The target is a DUF6590 domain-containing protein from Pleosporineae.

Target sequence: MARIFMTPWTEPGGSSGDPFTKTARFVVVKPGHSFSVCLRISTYSGQATTKPGVAAHQHAAIILQGSQVVLHEKGERLSKQPIEIKVEEADIDVSAMSRINFAKPYTVEHNVKVRRIGRVVGDSVKRLERYFAESLGFTKLPSESP

Starting antibody Fv, numbered sequentially along each chain: VH: EVQLQQSGPELVQPGASVKISCKTSGYTFTDIYIHWVKQSHGKSLEWIGGIDPDDSDASYKQSFKDKATLTVDKSSSTAYMELNSLTSEDSAVYYCATSSFDYWGQGTLVTVSA VL: DILLTQSPAILSVSPGERVSFSCRASQSVADELHWFQQRINGSPRLLIEYAKIRESGIPSRFSGSGSGTDFTLTINSVESEDIADYYCQQTLFKEKTFGSGTKLEIK

Predicted starting complex, target first:
């Protein structure tokens, strides 16, 4: 099941800078025994895929179930259909500029402390799996058995 | 393996209600949306609605909003559909299916007698 | 409301023939069009998802094509076990819609 969580995430500080820690949001796309493969959700500082250097075709909008996609006013175009989610924690806000990047998977160890956000729902679960498989050059992910 | 086992056939009088069960196994019940589909004799399939078994949030095709009620019981991994105020037009086979429609129940025949 | 029109209503072919099923949507459903087989007294069986992706366990003689409003399911060489009704379905919109169906008969 495609769970959504957030965790402190350390970014490199460049060649001579200190590491920076930010809160990152992730969707589980392949659960494992000791770690999960995840995709990151970001607003790109509110710019969505209009941020320079961001490949819009690699992304889909993250929307609350029943909501409509809100494209960024600077002419954003998205080729992928949106991924609907439910927020299961009362204090968590999800920006309309939230985008999931299918082209950059992460591994997140199961011993990492995370805060739950919610889950991908409905038809979007299959859509999520499809888009991730396609980003890897497959038509379907290998084995989905627990 | 994933399996959806539906309750048996129902013969009911007009105006009555019926509750059909869909017991699931072979996966984590709360992970997968459950859809319900109607098929009248000799006709195509018609989506009724679906339910998120994690929080019981249900959505319905507009024409079924006053006819069908979807519920779940997490402890038994079972989804239910209740049809109320039955008429002969409700006579059909009713299916449950998983969210991507890749697994289906065997169907439940509901016959509303005259 | 999305209408899926399947044509023809009945296909009658000989074993080994190539057969094609048509599904036309009243407005674009992108590639979110799926194909199902239903044998007599059976439940629907998913064959092709997202217009062209064959479901696991489905024989390679089945294939799908199309996008937008015009979609085709093809059986390259029909076998007797393929006698069934075939339905298309769209899932792009919140309310799911199934097509009118095509019955495949073997002469």
């Amino acid at each position: 099941m495609a769970r959504i969580f957030m965790t402190p995430w350390t970014e490199p500080g460049g060649s001579s800078g200190d590491p920076f820690t930010k809160t990152a949001r992730f969707v589980v796309v392949k659960p494992g025994h000791s770690f999960s493969v995840c995709l990151r959700i970001s607003t790109y500082s509110g710019q969505a895929t209009t941020k320079p250097g961001v490949a819009a075709h690699q992304h889909a909008a993250i929307i609350l179930q029943g909501s409509q996609v809100v494209l960024h006013e600077k002419g954003e175009r998205l080729s992928k259909q949106p991924i609907e989610i439910k927020v299961e924690e009362a204090d968590i806000d999800v920006s309309a500029m939230s985008r999931i990047n299918f082209a950059k998977p992460y591994t997140v160890e199961h011993n990492v402390k995370v805060r739950r956000i919610g889950r991908v729902v409905g038809d979007s679960v299959k859509r999520l799996e499809r888009y991730f498989a396609e980003s890897l050059g497959f038509t379907k992910l290998p084995s989905e058995s627990p | 393996e994933v399996q959806l086992q539906q309750s048996g056939p129902e013969l009911v009088q007009p105006g009555a209600s019926v509750k059909i069960s869909c017991k699931t196994s072979g996966y984590t019940f709360t992970d997968i949306y459950i859809h319900w589909v109607k098929q009248s004799h000799g006709k195509s399939l018609e989506w009724i609605g679906g339910i998120d078994p994690d929080d019981s949030d249900a959505s319905y095709k507009q024409s079924f909003k006053d006819k069908a009620t979807l519920t779940v019981d997490k402890s038994s991994s079972t989804a239910y559909m209740e049809l109320n105020s039955l008429t002969s037009e409700d006579s059909a086979v009713y299916y449950c299916a998983t969210s991507s429609f890749d697994y289906w129940g065997q169907g439940t025949l509901v016959t509303v007698s005259a | 409301d999305i209408l899926l029109t399947q044509s023809p209503a009945i296909l009658s072919v000989s074993p080994g023939e190539r057969v094609s099923f048509s599904c036309r949507a009243s407005q674009s459903v992108a590639d979110e069009l799926h194909w199902f087989q239903q044998r007599i007294n059976g439940s629907p069986r998913l064959l092709i998802e997202y217009a062209k992706i064959r479901e696991s366990g489905i024989p390679s003689r089945f294939s799908g094509s199309g996008s937008g409003t015009d979609f085709t399911l093809t059986i390259n060489s029909v076998e007797s076990e393929d006698i069934a009704d075939y339905y298309c379905q769209q899932t792009l919109f919140k309310e799911k819609t199934f097509g009118s169906g095509t019955k495949l008969e073997i002469k």

Nothing here comes from a binding experiment; every structure and outcome is predicted.

## Mutant 1: H:D54Y

Status of H:D54Y: predicted affinity improves over the starting design. In CDR-H2, H:Asp54 forms a salt bridge with Arg119 but also sits near the negative Glu88 (H: and L: mark the binder's heavy and light chains; target residues have no prefix). Tyrosine gives up the bridge and still rests against Arg119, so relief from the repulsion probably outweighs the lost attraction. This mutant becomes the parent, the best design so far and the base for further substitutions.

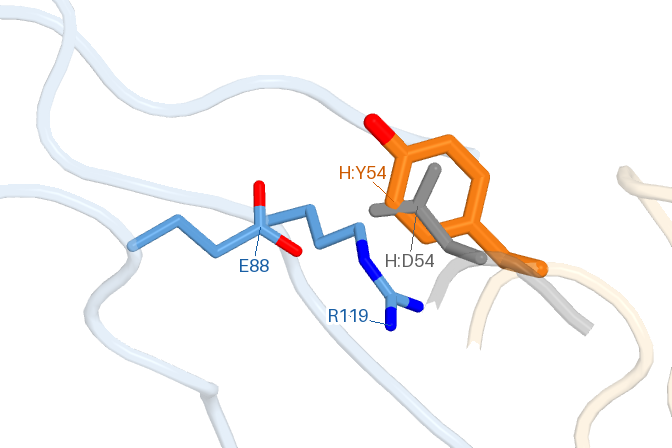
H:D54Y beside Glu88 and Arg119, with the old side chain in gray, the new one in orange and target residues in blue. In every panel, a dashed line is a polar contact in that particular model; the text goes by what most predictions agree on, which may be fewer bonds.

## Mutant 2: H:D57I

The H:D57I mutant's computed affinity is far lower than the parent's. H:Asp57, also in CDR-H2, pairs with Lys86. Isoleucine offers that lysine neither a charge nor a hydrogen bond, which may be why the antibody no longer settles into a reliable position on the target. The parent stays.

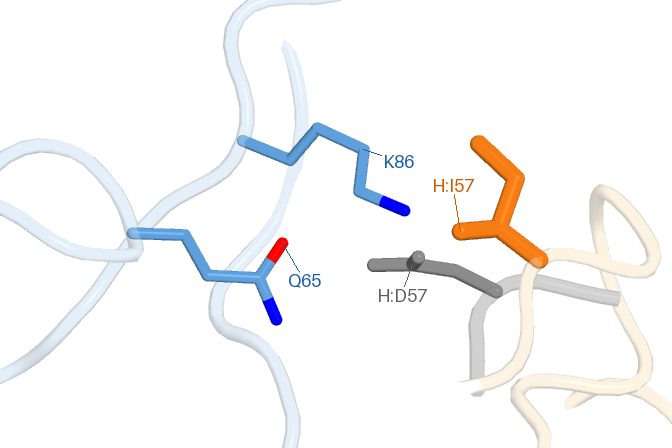
H:D57I with target residues Gln65 and Lys86.

## Mutant 3: H:D55E

With H:D55E, predicted binding suffers badly. In the parent, H:Asp55 reaches from CDR-H2 to form salt bridges with both Lys86 and Arg119. Glutamate keeps the charge and adds just one methylene, yet no trustworthy complex emerges. The site seems to depend on reach as well as charge, and the aspartate is kept.

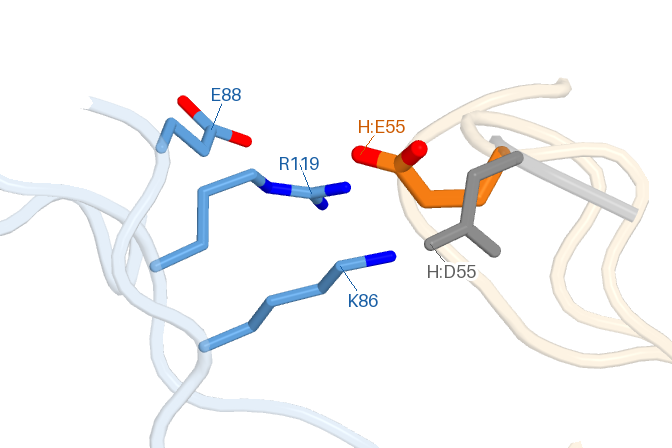
H:D55E with Lys86, Glu88 and Arg119 of the target.

## Mutant 4: L:A30F

The binder takes on L:A30F, and what follows is weaker modelled binding. L:Ala30 in CDR-L1 only grazes Gln81, whereas phenylalanine lies against it. The added contact does not explain the decline, but it does show that touching more of the target is no guarantee of a gain. Alanine stays.

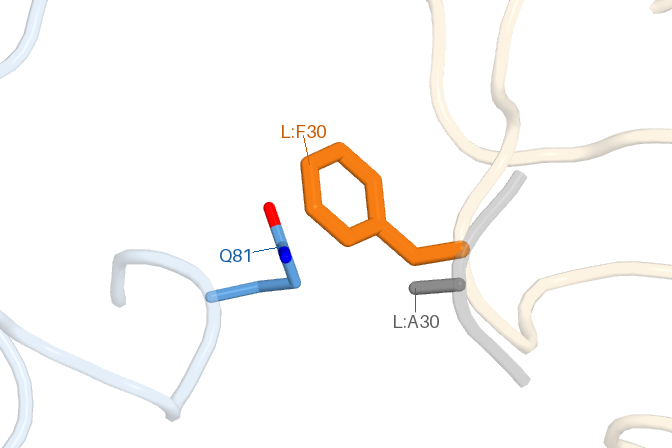
L:A30F next to the target's Gln81.

## Mutant 5: H:Y54N

The binder with H:Y54N should bind about as avidly as the parent. Asparagine leans on Arg119 just as tyrosine does, so the aromatic ring appears dispensable. This supports the idea that the earlier gain comes from removing the aspartate's charge from beside Glu88. The parent keeps H:Tyr54.

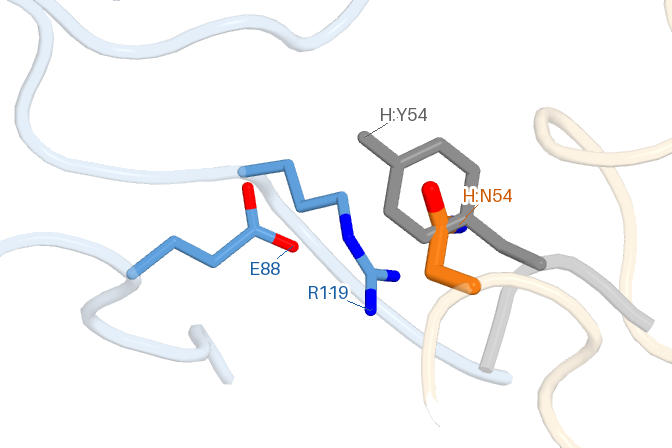
H:Y54N with target residues Glu88 and Arg119.

## Mutant 6: H:D55E and L:S56Y

Carrying H:D55E and L:S56Y, the antibody is predicted to be a much weaker binder than the parent. H:Asp55 normally holds Lys86 and Arg119, while L:Ser56 in CDR-L2 has no lasting contact with the target. The mutant cannot be placed with any certainty and is set aside. Since H:D55E does this alone, we learn little about L:S56Y.

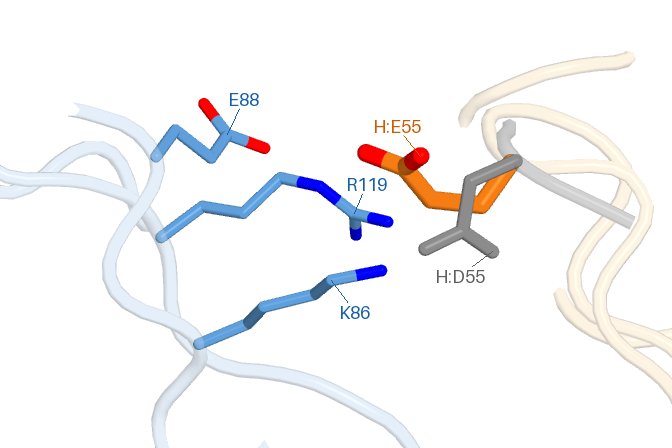
The H:D55E substitution near Lys86, Glu88 and Arg119.

## Mutant 7: H:D55I

Status of H:D55I: predicted affinity falls sharply from the parent's. A branched hydrocarbon cannot reproduce the aspartate's salt bridges to Lys86 and Arg119, and the model finds no convincing bound arrangement. Neither a longer acid nor a hydrophobic residue stands in for H:Asp55, which remains.

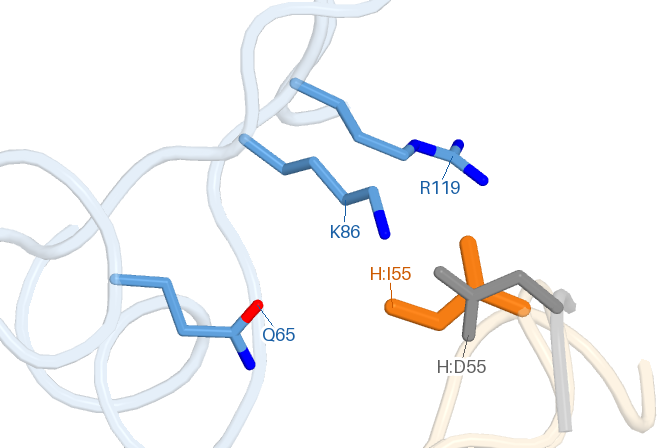
H:D55I with Gln65, Lys86 and Arg119 of the target.

## Mutant 8: H:S100A and L:Y50G

With H:S100A and L:Y50G together, computed affinity is far below the parent's. H:Ser100 in CDR-H3 sits against Lys126, and L:Tyr50 in CDR-L2 lies against both Lys126 and Arg130. The mutant's binding geometry is too uncertain to read new contacts from.

An aromatic ring makes a good surface for long lysine and arginine side chains, so its removal is a plausible cause, but the two substitutions cannot be separated here. Neither is kept.

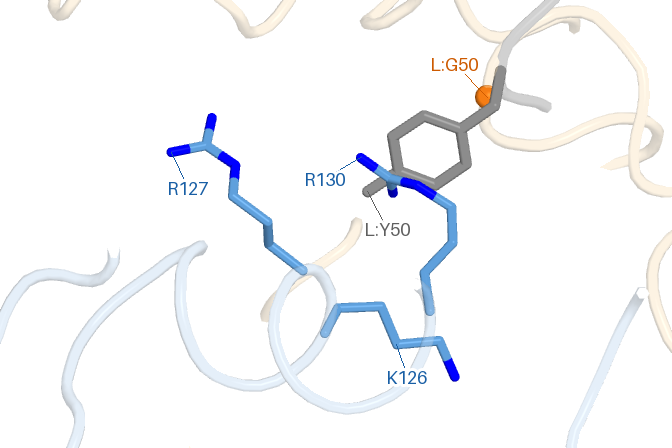
L:Y50G with target residues Lys126, Arg127 and Arg130.

## Mutant 9: H:D52Y and L:S56Y

In the case of H:D52Y plus L:S56Y, modelled binding suffers heavily. H:Asp52 is another CDR-H2 acid that bridges Lys86 and Arg119, whereas L:Ser56 has no steady partner. No dependable complex forms in the model. Putting a bulky neutral ring into the charged cluster is the likelier problem, although L:S56Y has not been tested alone. The parent is unchanged.

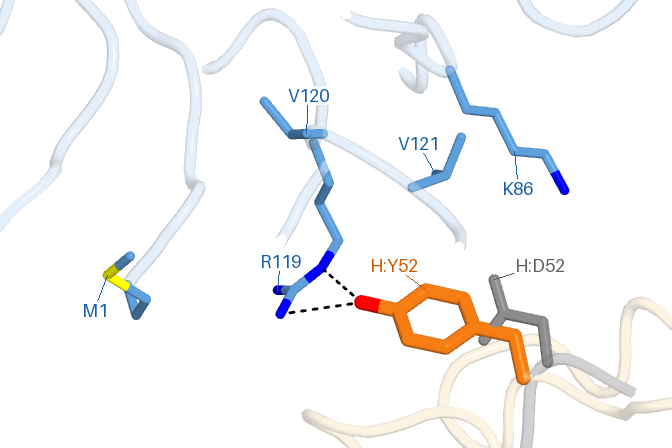
H:D52Y among Met1, Lys86, Arg119, Val120 and Val121.

## Mutant 10: H:Y33T and H:D52S

The binder is changed by H:Y33T and H:D52S, and a large predicted loss of binding follows. In the parent, H:Tyr33 of CDR-H1 covers Gly122 and H:Asp52 makes its two salt bridges. Threonine offers much less surface and serine has no charge, and the mutant's placement is left unresolved. Either could be responsible, though both mutants that lack H:Asp52 fare very poorly. Both substitutions are dropped.

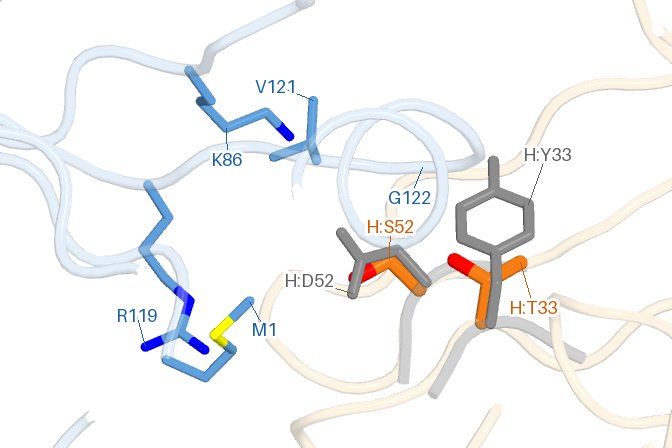
H:Y33T and H:D52S with Met1, Lys86, Arg119, Val121 and Gly122.

## Mutant 11: H:S100G

The binder with H:S100G is expected to bind more avidly than the parent. Serine presses against Lys126, while glycine only brushes that residue and Asp123. The larger changes happen around it: H:Ser99 gains a hydrogen bond to Asp123, and H:Asp102 gains a salt bridge to Lys126. In exchange, Lys126 loses its bridge to the framework residue L:Glu49 and its packing with L:Tyr50.

Glycine's small size and backbone freedom may let CDR-H3 engage this target helix more closely. The mutant becomes the new parent.

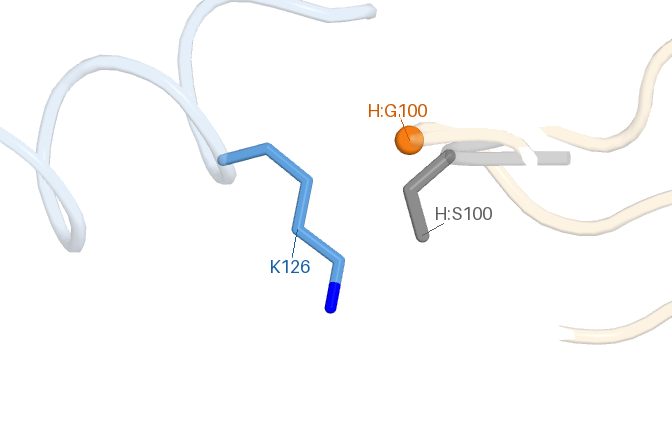
H:S100G beside the target's Lys126.

## Mutant 12: H:Y54E and L:Y50F

Carrying H:Y54E and L:Y50F, the antibody is predicted to be a stronger binder than the parent. H:Glu54 keeps the packing against Arg119 but lacks the hydrogen bond to Arg116 that tyrosine makes in this parent. L:Phe50 still lies against Arg130, so that contact needs no hydroxyl. Elsewhere, H:Asp31 picks up contact with Met1, and H:Ser99 adds a hydrogen bond to the Gly122 backbone.

An acid is back at heavy position 54, this time without a close approach to Glu88, perhaps because the longer side chain carries its charge elsewhere. Neither substitution can be credited alone, and both pass into the new parent.

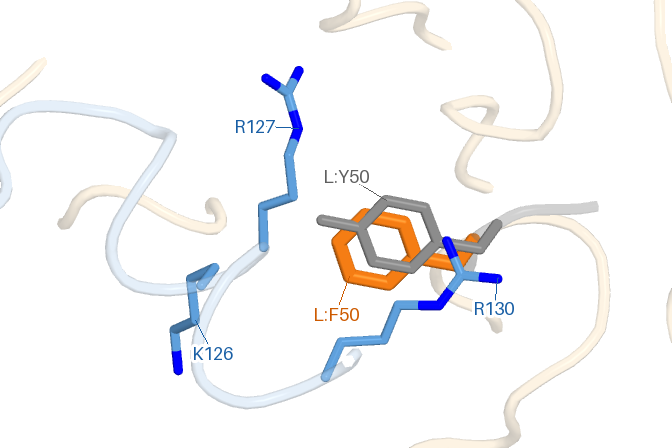
L:Y50F with Lys126, Arg127 and Arg130 of the target.

## Mutant 13: L:L92G

Status of L:L92G: computed affinity diminishes relative to the parent. L:Leu92 in CDR-L3 rests on Gln81, and glycine leaves no stable contact in its place. The contact between H:Asp31 and Met1 also disappears. Some side-chain bulk seems useful here, and leucine is retained.

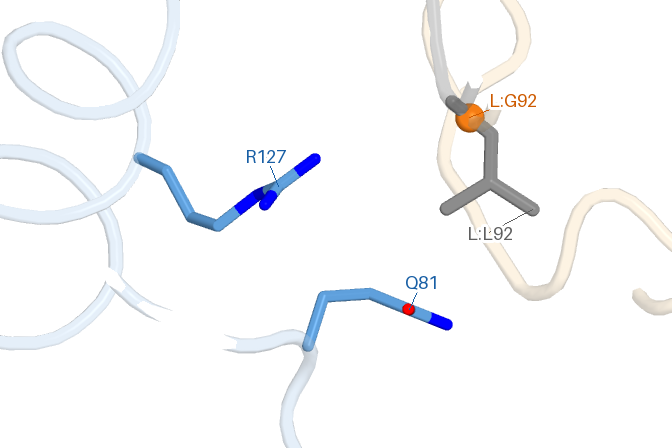
L:L92G with target residues Gln81 and Arg127.

## Mutant 14: L:S56E

The L:S56E mutant's predicted affinity is about the same as the parent's. Serine just skims Lys140, and glutamate skims Lys140 and Ser143 without forming a salt bridge. An opposite charge this loosely placed apparently adds little, so the parent stands.

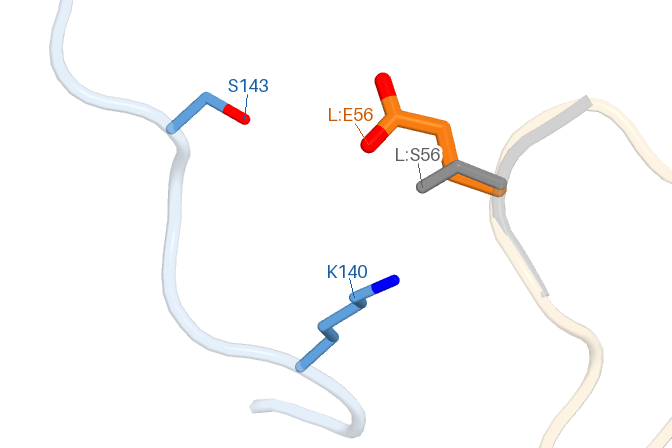
L:S56E near the target's Lys140 and Ser143.

## Mutant 15: L:L92V

With L:L92V, modelled binding is essentially unaffected. Leucine's packing against Gln81 gives way to a backbone hydrogen bond with Arg127. L:Ile53 gains contact with Arg130, while H:Ser99 loses its bond to the Gly122 backbone. These changes seem to cancel, making valine acceptable where glycine is not. The parent keeps leucine.

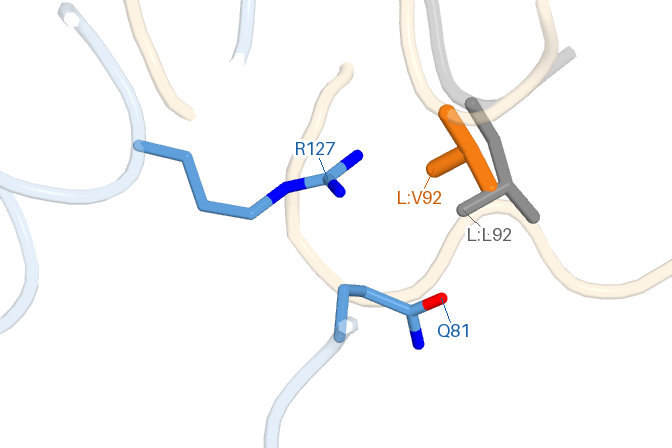
L:L92V with Gln81 and Arg127 of the target.

## Mutant 16: H:S99D

The binder receives H:S99D, and the predicted result is impaired binding. H:Ser99 in CDR-H3 hydrogen-bonds to Asp123 and the Gly122 backbone. Aspartate loses both bonds and brings its negative charge close to that of Asp123, which also loses its hydrogen bond with H:His35. Swapping a hydrogen-bond donor for a like charge probably unsettles this small network. Serine stays.

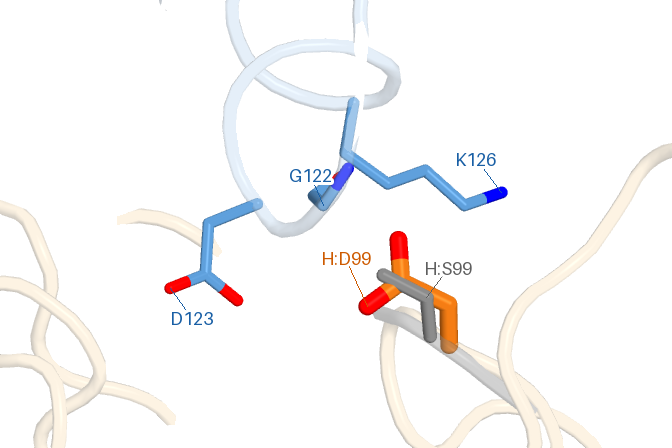
H:S99D with target residues Gly122, Asp123 and Lys126.

## Mutant 17: H:D55T and L:L92W

Carrying H:D55T and L:L92W, the antibody is expected to bind far more weakly than the parent. H:Thr55 touches Lys86 and hydrogen-bonds to it, but the salt bridges to Lys86 and Arg119 are gone. L:Trp92 preserves the packing against Gln81 and adds backbone hydrogen bonds with Gln81 and Arg127.

The light chain gains elsewhere too, as L:Glu32 and L:Thr91 make new contacts with Arg127 and L:Ile53 meets Arg130. The heavy chain loses its links from H:Asp31 to Met1, H:His35 to Asp123 and H:Ser99 to Gly122. The decline matches the other replacements of H:Asp55, although the tryptophan's own effect is unknown. Neither substitution is kept.

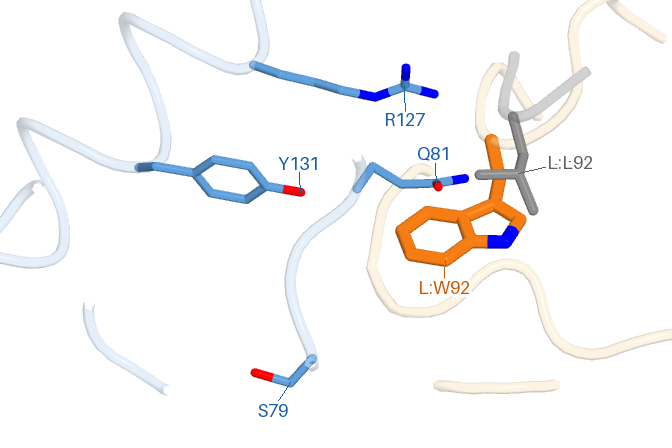
L:L92W among Ser79, Gln81, Arg127 and Tyr131.

## What the target wants

The best design is mutant 12, which differs from the start by H:D54E, H:S100G and L:Y50F. Its predicted binding is far better than the starting design's, and its interface is modelled with confidence.

Final sequence: VH: EVQLQQSGPELVQPGASVKISCKTSGYTFTDIYIHWVKQSHGKSLEWIGGIDPEDSDASYKQSFKDKATLTVDKSSSTAYMELNSLTSEDSAVYYCATSGFDYWGQGTLVTVSA VL: DILLTQSPAILSVSPGERVSFSCRASQSVADELHWFQQRINGSPRLLIEFAKIRESGIPSRFSGSGSGTDFTLTINSVESEDIADYYCQQTLFKEKTFGSGTKLEIK

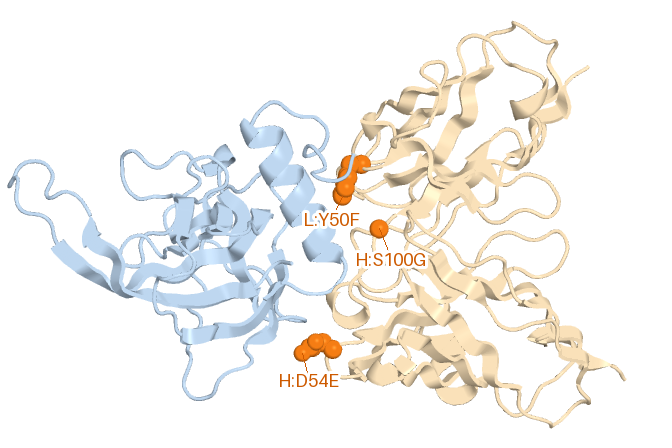
The final complex, with the target in pale blue, the binder in pale orange and side chains that differ from the start as orange spheres.

The predictions favor a largely acidic binder matched to the target's lysines and arginines. The clearest preference is for aspartates in CDR-H2, where H:Asp52 and H:Asp55 bridge Lys86 and Arg119, and H:Asp57 adds a bridge to Lys86. Single substitutions support this for H:Asp55 and H:Asp57, while the evidence for H:Asp52 comes from double mutants. Further salt bridges, untested by substitution, join H:Asp102 to Lys126, L:Asp31 to Arg130, L:Glu32 to Arg127 and L:Glu55 to Lys140.

Around Asp123, the models favor hydrogen-bond donors and positive charge, supplied by H:His35, H:Ser99 and L:Lys96, with a small H:Gly100 alongside. Packing comes from the rings of H:Tyr33 on Gly122 and L:Phe50 on Arg130, and from L:Leu92 on Gln81, though valine does about as well at that position. Heavy position 54 accepts several side chains that lie against Arg119.

The predictions argue against lengthening H:Asp55, neutralizing the CDR-H2 aspartate trio, placing a negative charge close to Glu88 or Asp123, and cutting the light chain's packing residues down to glycine.